# Tuning a minibinder against an ArnR1-like winged helix protein

The target, an ArnR1-like winged helix-turn-helix domain-containing protein from Thermocladium: MQRNKIVSAMRLLNTIQQFSLRTGRDPYTRELLALLGSWGYGEGVLRFVEEMGLVERYRGNCSAGTRRKCLFNRLTEKGLEYMTHAGVMMNLLAPRNREALPH

The starting binder, 79 residues long: SNKEMIRQLLEEFREAVRQQGPSSSKIASGARFLLILAGDKELAEEVMRFFKGLEKDGYLPPEVFKEIKSLYRSYFESQ

Computed backbone of the complex, before any changes:
């Protein structure tokens, strides 16, 4: 259970990063959840990363030329650090399925 | 809310260090992750006590612990 949330958060943060690289902007919540589908546990994982300060949320125009407001999701510096180190930690703790280290 | 997760990860980390002897860089990376995950100062202090223990047991060079301590201050004391 707990490890699934860590991995899901990694995937959510990576999705935000990839979106930003492709588009030059932060995704709003509906865009992000659509990309995640049922895969990332959407709202629960987003709350987790927001509460930990990995993502900042802010209001802005949903698109250029509209006054409709959306809630956008931006990676914080802490969120970037999480992505960098979470994978190392999970690899460190995981049993080696292919090769077990003898020591 | 992260308290049980952190304590479980610390126990698993201790066992991994005991069995595998991870490099200082992997230990430092794990410390950064655990401090990020802690979310509050009280739990982060528990993480720091764990890494101080690793230093005392010879699994963590003093200079790496100094780096981890600097990170702790950055996240919980200097902002």
């Amino acid at each position: 259970m707990q490890r699934n949330k860590i991995v899901s958060a990694m995937r959510l943060l990576n999705t935000i990063q990839q979106f930003s690289l492709r588009t030059g902007r932060d995704p709003y919540t509906r865009e992000l959840l659509a990309l995640l589908g049922s895969w990332g546990y959407g709202e629960g994982v987003l709350r987790f990363v927001e509460e930990m300060g990995l993502v900042e949320r802010y209001r802005g125009n949903c698109s250029a030329g509209t006054r409709r407001k959306c809630l956008f999701n931006r990676l914080t510096e802490k969120g970037l650090e999480y992505m960098t180190h979470a994978g190392v930690m999970m690899n460190l703790l995981a049993p080696r399925n292919r090769e077990a280290l003898p020591h | 809310s992260n308290k049980e997760m952190i304590r479980q990860l610390l126990e698993e980390f201790r066992e991994a260090v005991r069995q595998q002897g991870p490099s200082s860089s992997k230990i430092a990376s794990g410390a950064r992750f655990l401090l990020i995950l802690a979310g509050d100062k009280e739990l982060a202090e528990e993480v720091m006590r764990f890494f101080k223990g690793l230093e005392k047991d010879g699994y963590l060079p003093p200079e790496v612990f100094k780096e981890i301590k600097s990170l702790y201050r950055s996240y919980f004391e200097s902002q």

The site is mostly helical. It offers the nonpolar side chains of Ile6, Phe48, Met52, Val88, Met89, Leu92 and Leu93, the rings of Tyr82 and His85, and charged residues including Arg3, Lys5, Lys78 and Glu81. The binder meets it mainly with its first two helices.

All structures and outcomes here are computational predictions, not measurements. Each variant is made from, and compared with, the current lead, which begins as the starting binder.

## F33W

Q: What affinity change is expected for F33W?

A: A decrease. Phe33, in binder helix 2, nestles among the target's Ile6, Tyr82, His85, Ala86 and Met89. With tryptophan, the binder cannot be placed reliably, suggesting that the larger ring overfills this pocket.

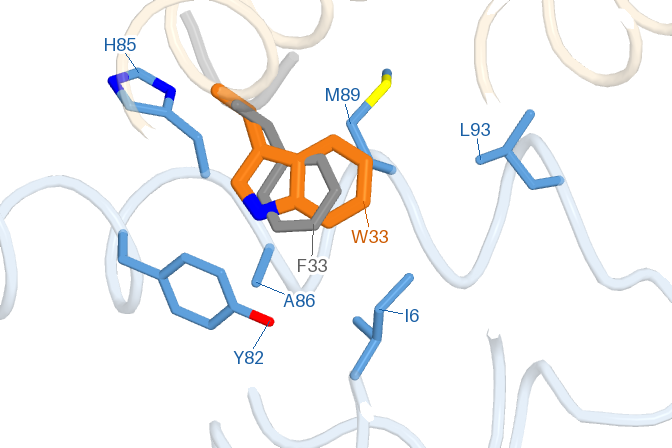
F33W beside target Ile6, Tyr82, His85 and Met89, with the old side chain gray, the new one orange and target residues blue. These views use one predicted model apiece and draw its polar contacts as dashes; the text counts only contacts that most of the models share.

## E12W

Q: With E12W, is the binder predicted to hold the target more firmly?

A: No, less firmly. Glu12, in binder helix 1, forms a salt bridge with target Arg3 and rests against Leu93. Tryptophan touches both but carries no charge, and its bulk apparently cannot make up for the lost pairing.

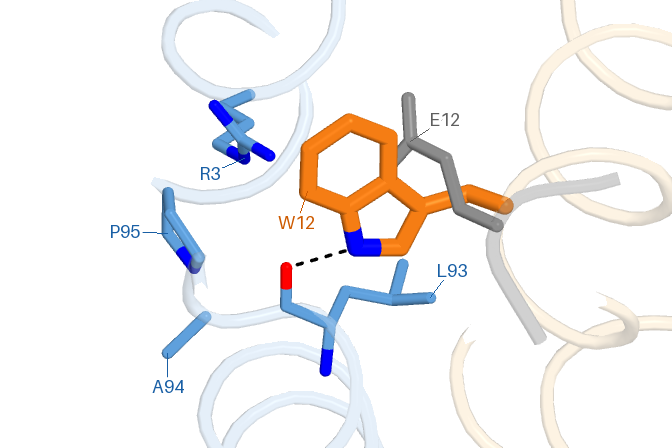
E12W with target Arg3 and Leu93.

## F33N

Q: Can F33N be regarded as beneficial for modelled binding?

A: No, it is severely detrimental. No dependable binding arrangement emerges. Small, polar asparagine probably leaves the pocket around target Ile6, Tyr82 and Met89 underfilled.

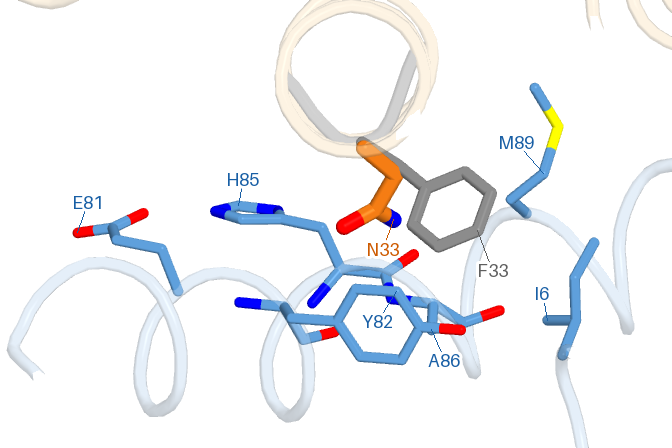
F33N, laid onto the earlier design's pose, with target Ile6, Tyr82, His85 and Met89.

## E12Y

Q: Is E12Y predicted to bind worse than the current lead?

A: Yes, worse. Tyrosine keeps the contact with target Leu93 but loses Arg3. Both aromatic replacements give up the salt bridge, which points to charge as the useful feature of binder position 12.

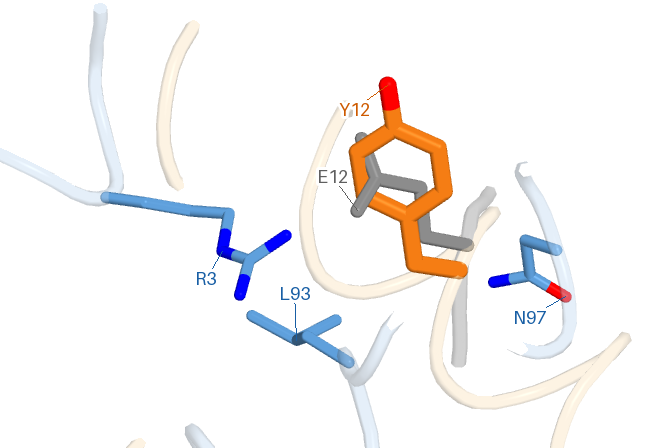
E12Y with target Arg3 and Leu93.

## L37K

Q: Would L37K leave computed binding unaffected?

A: No, it would drop sharply. Leu37, in binder helix 2, lies against target Met52, and with lysine the binder's placement becomes uncertain. Burying a charge against this nonpolar surface is likely to be costly.

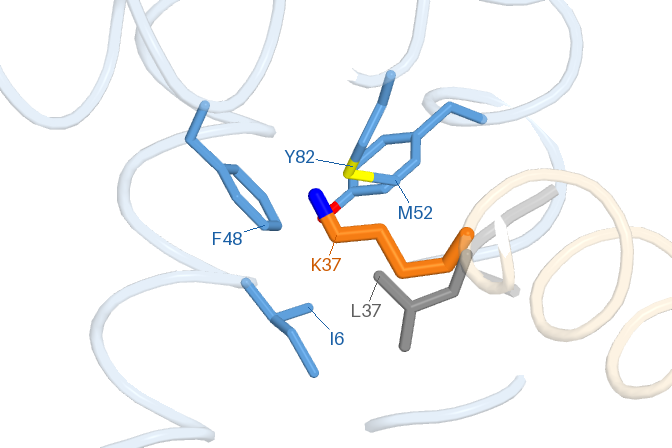
L37K, laid onto the earlier design's pose, with target Phe48, Met52 and Tyr82.

## F33H/Y75M

Q: What does F33H/Y75M do to predicted affinity?

A: It lowers it greatly, and no trustworthy complex results. Histidine puts a smaller, more polar ring in place of binder Phe33, while methionine replaces Tyr75 of helix 4, which only grazes target Glu81. The earlier variants make position 33 the likelier cause, although the pair cannot be separated.

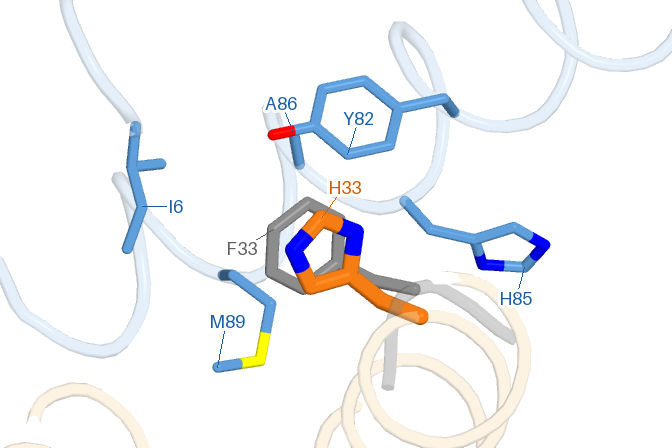
F33H with target Ile6, Tyr82, His85 and Met89.

## L34F

Q: How is affinity expected to change with L34F?

A: Hardly at all. Leu34, in binder helix 2, touches target Met89, whereas phenylalanine makes no lasting target contact. Binder Glu12 also slips off Leu93. Neither contact appears essential.

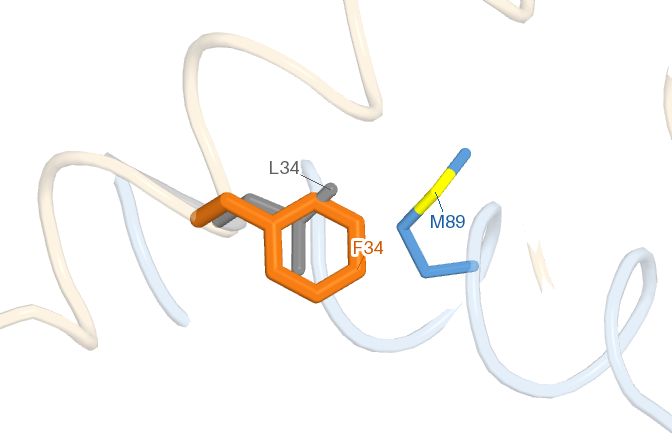
L34F with target Met89.

## N2D

Q: Would N2D give a firmer hold in the model?

A: No, about the same. Asn2, in a loop at the binder's start, brushes target Phe48 and Met52. Aspartate instead forms a salt bridge with Lys5. Such a pair may be worth little on a chain end, where water competes for both charges.

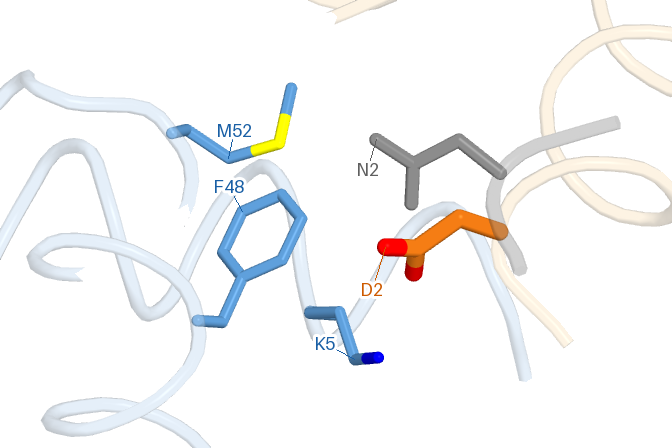
N2D with target Lys5, Phe48 and Met52.

## A16G/Y75F

Q: Is A16G/Y75F beneficial for predicted binding?

A: No, it is detrimental. Ala16, in binder helix 1, lightly touches target Leu92 and Leu93, while glycine only skims Leu92. Phe75 loses tyrosine's faint contact with target Glu81. Elsewhere, binder Lys26 gains Leu92 and binder Met5 loses Ile6. Glycine may loosen the helix, but either mutation could be responsible.

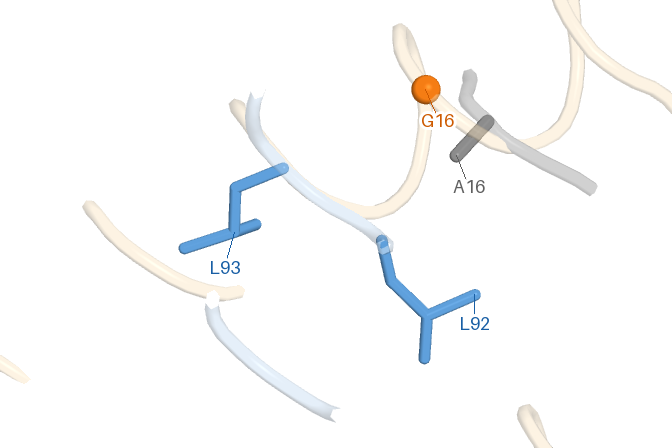
A16G with target Leu92 and Leu93.

## F13M

Q: Is F13M expected to be a worse binder than the current lead?

A: No, it is equivalent. In binder helix 1, methionine covers target Met89 and Leu92 as Phe13 does, so a flexible nonpolar chain seems sufficient. Binder Lys26 gains a hydrogen bond to Asn91 and contact with Leu92, and binder Tyr75 reaches Lys78, with no net benefit.

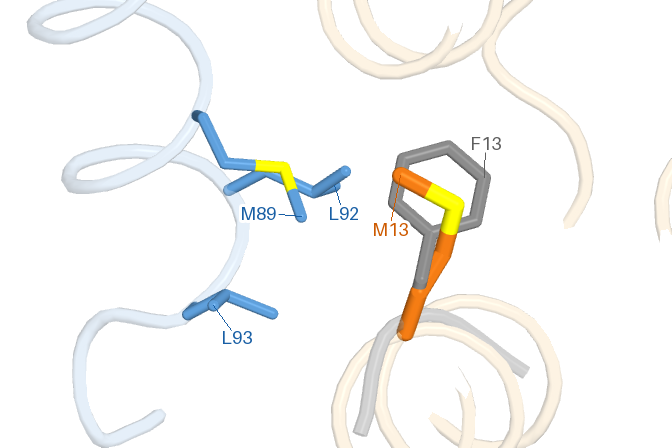
F13M with target Met89 and Leu92.

## I36M

Q: Is it true that I36M leaves modelled binding unaffected?

A: Yes, essentially. Ile36, in binder helix 2, leans on target Lys78, Glu81 and Tyr82, and methionine does likewise. Either can plausibly fit against the tyrosine ring and the carbon stems of the charged residues.

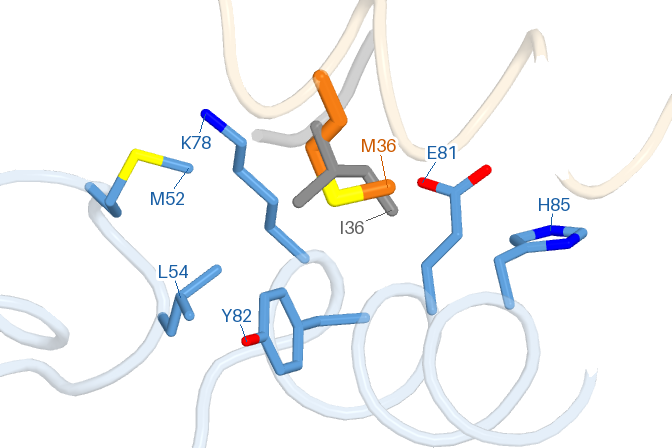
I36M with target Lys78, Glu81 and Tyr82.

## Q19R/L37V

Q: What does Q19R/L37V do to computed affinity?

A: It leaves it about unchanged. In binder helix 1, Arg19 gives up glutamine's marginal contact with target His103. Val37 touches target Tyr82 instead of Met52, which binder Asn2 now picks up. Binder Met5 loses Ile6, and Glu12 loses Leu93. Set beside L37K, this suggests that nonpolar character matters more than exact shape at position 37.

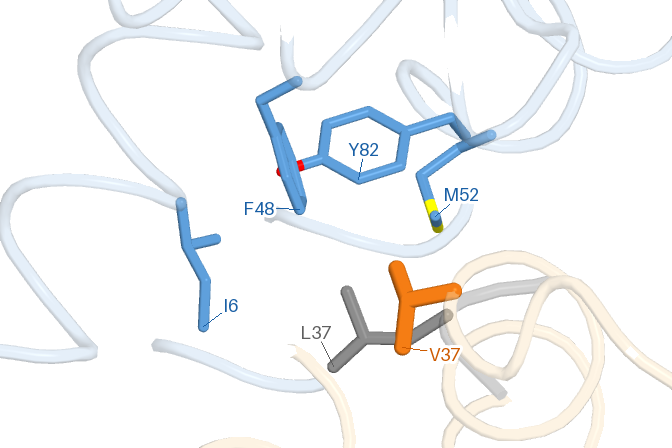
L37V with target Met52 and Tyr82.

## S29A

Q: What is the expected affinity change for S29A?

A: A decrease. Ser29, in binder helix 2, hydrogen-bonds to target His85 and touches Val88. Alanine lacks the hydroxyl, and the complex is no longer modelled with confidence. That hydrogen bond may help fix the helix in place.

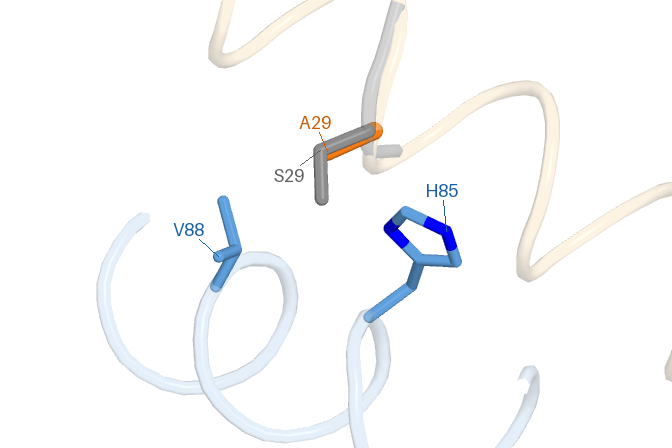
S29A with target His85 and Val88.

## R32K

Q: Would the binder be predicted to grip more firmly with R32K?

A: Yes, more firmly. In binder helix 2, lysine lies against target His85 just as Arg32 does. Binder Asn2 gains Phe48 and Tyr75 gains Lys78, while Glu12 loses Leu93. The slimmer side chain may let the binder settle better, though the contacts give no clear cause. This variant becomes the current lead.

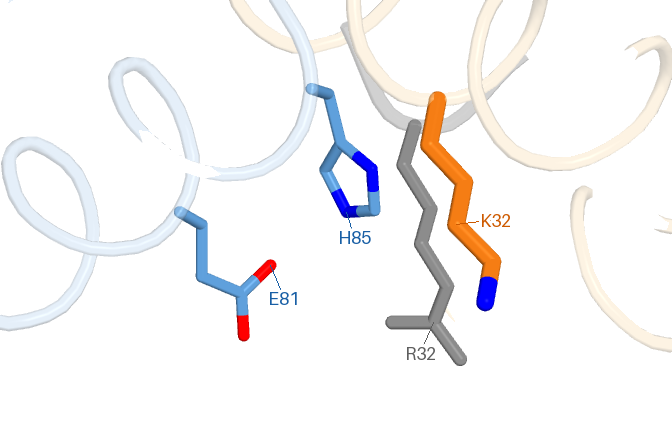
R32K with target Glu81 and His85.

## G53D

Q: Does G53D count as beneficial for computed binding?

A: Yes, it is beneficial. Neither glycine nor aspartate at this position in binder helix 3 holds a target contact, and binder Asn2 loses Phe48, so the contacts do not explain the gain. Replacing a flexible glycine might steady the helix. G53D joins R32K in the current lead.

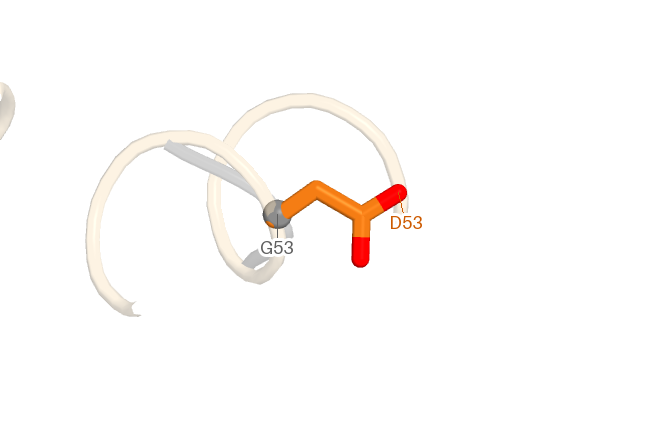
G53D, with no target residue near enough to be drawn.

## A16S/L34M

Q: Does A16S/L34M bind worse than the current lead in the model?

A: Yes, worse. Binder Ala16 now rests on target Leu92, and serine exchanges that packing for a hydrogen bond to the Leu92 backbone. Binder Met34 keeps leucine's contact with Met89. Both variants that replace Ala16 fare worse, hinting that its helix-favoring methyl group is useful, but each carries a second mutation.

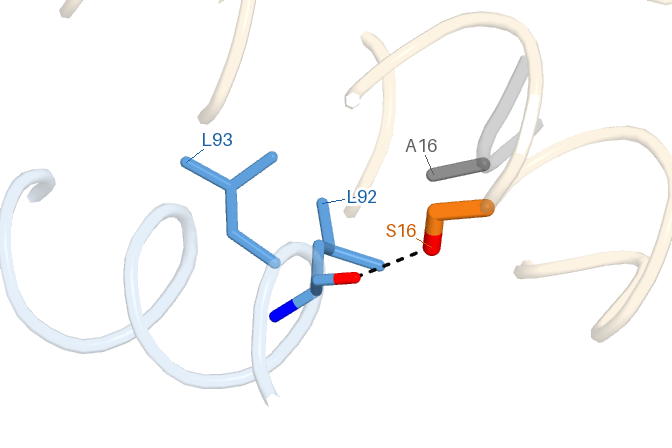
A16S with target Leu92 and Leu93.

## Y75R

Q: Would predicted binding be unaffected by Y75R?

A: No, it would drop. In the current lead, binder Tyr75 lies against target Lys78. Arginine brings a positive charge close to that lysine, and the two probably repel. Binder Ser29 also loses its packing on His85 and Ile36 loses Tyr82, while Lys26 gains a hydrogen bond to Asn91.

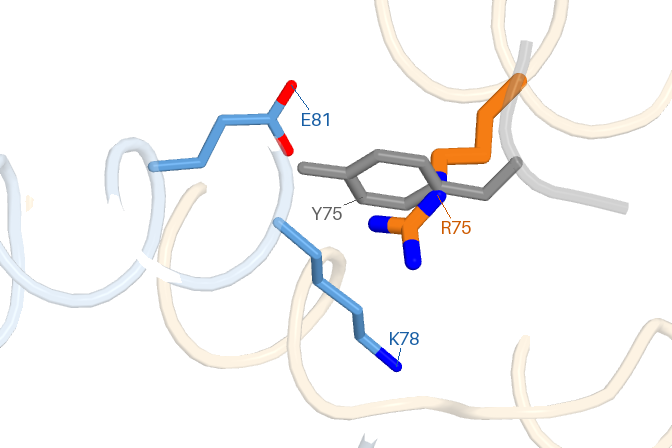
Y75R with target Lys78 and Glu81.

## G30A/K69E

Q: What does G30A/K69E do to modelled affinity?

A: It raises it. Gly30, in binder helix 2, scarcely reaches target Met89, whereas alanine sits against it. Binder position 69, in helix 4, has no stable target contact as lysine or glutamate. Binder Glu12 regains Leu93. The added methyl plausibly fills a gap and steadies the helix, but the charge reversal may also contribute. Both mutations are kept.

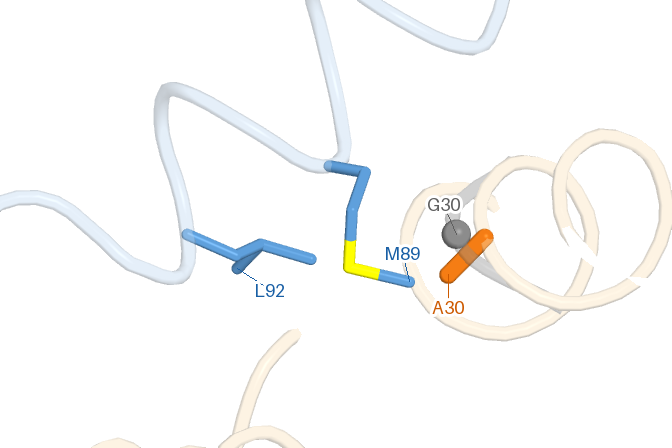
G30A with target Met89 and Leu92.

## What this target wants

The best design carries G30A/R32K/G53D/K69E. Its interface is modelled with confidence, and it is predicted to bind far better than the starting binder.

Its sequence: SNKEMIRQLLEEFREAVRQQGPSSSKIASAAKFLLILAGDKELAEEVMRFFKDLEKDGYLPPEVFKEIESLYRSYFESQ

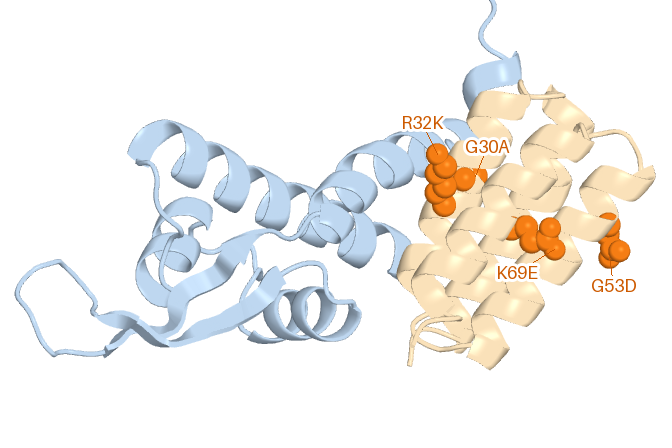
The final complex, with the target pale blue, the binder pale orange and side chains that differ from the start as orange spheres.

The predictions favor a nonpolar core built on binder helix 2. Phenylalanine is the best residue tried at position 33, among target Ile6, Tyr82, His85, Ala86 and Met89. Binder positions 13, 36 and 37 suit nonpolar side chains with some freedom of shape: methionine serves at 13 or 36, and valine appears tolerable at 37. Binder Met5 and Leu9 cover target Ile6, while Ala30 and Leu34 meet Met89.

Around that core, the models favor binder Glu12 paired with target Arg3, Ser29 hydrogen-bonded to His85, and lysine over arginine at position 32. Away from the interface, they prefer aspartate to glycine at 53. Ala30 and Glu69 are supported only as a pair.

The predictions argue against larger or more polar residues at binder position 33, lysine at 37, a positive charge at 75 beside target Lys78, and removing Glu12's charge or Ser29's hydroxyl. Replacing Ala16 also looks risky. A new salt bridge or hydrogen bond does not by itself ensure better predicted binding.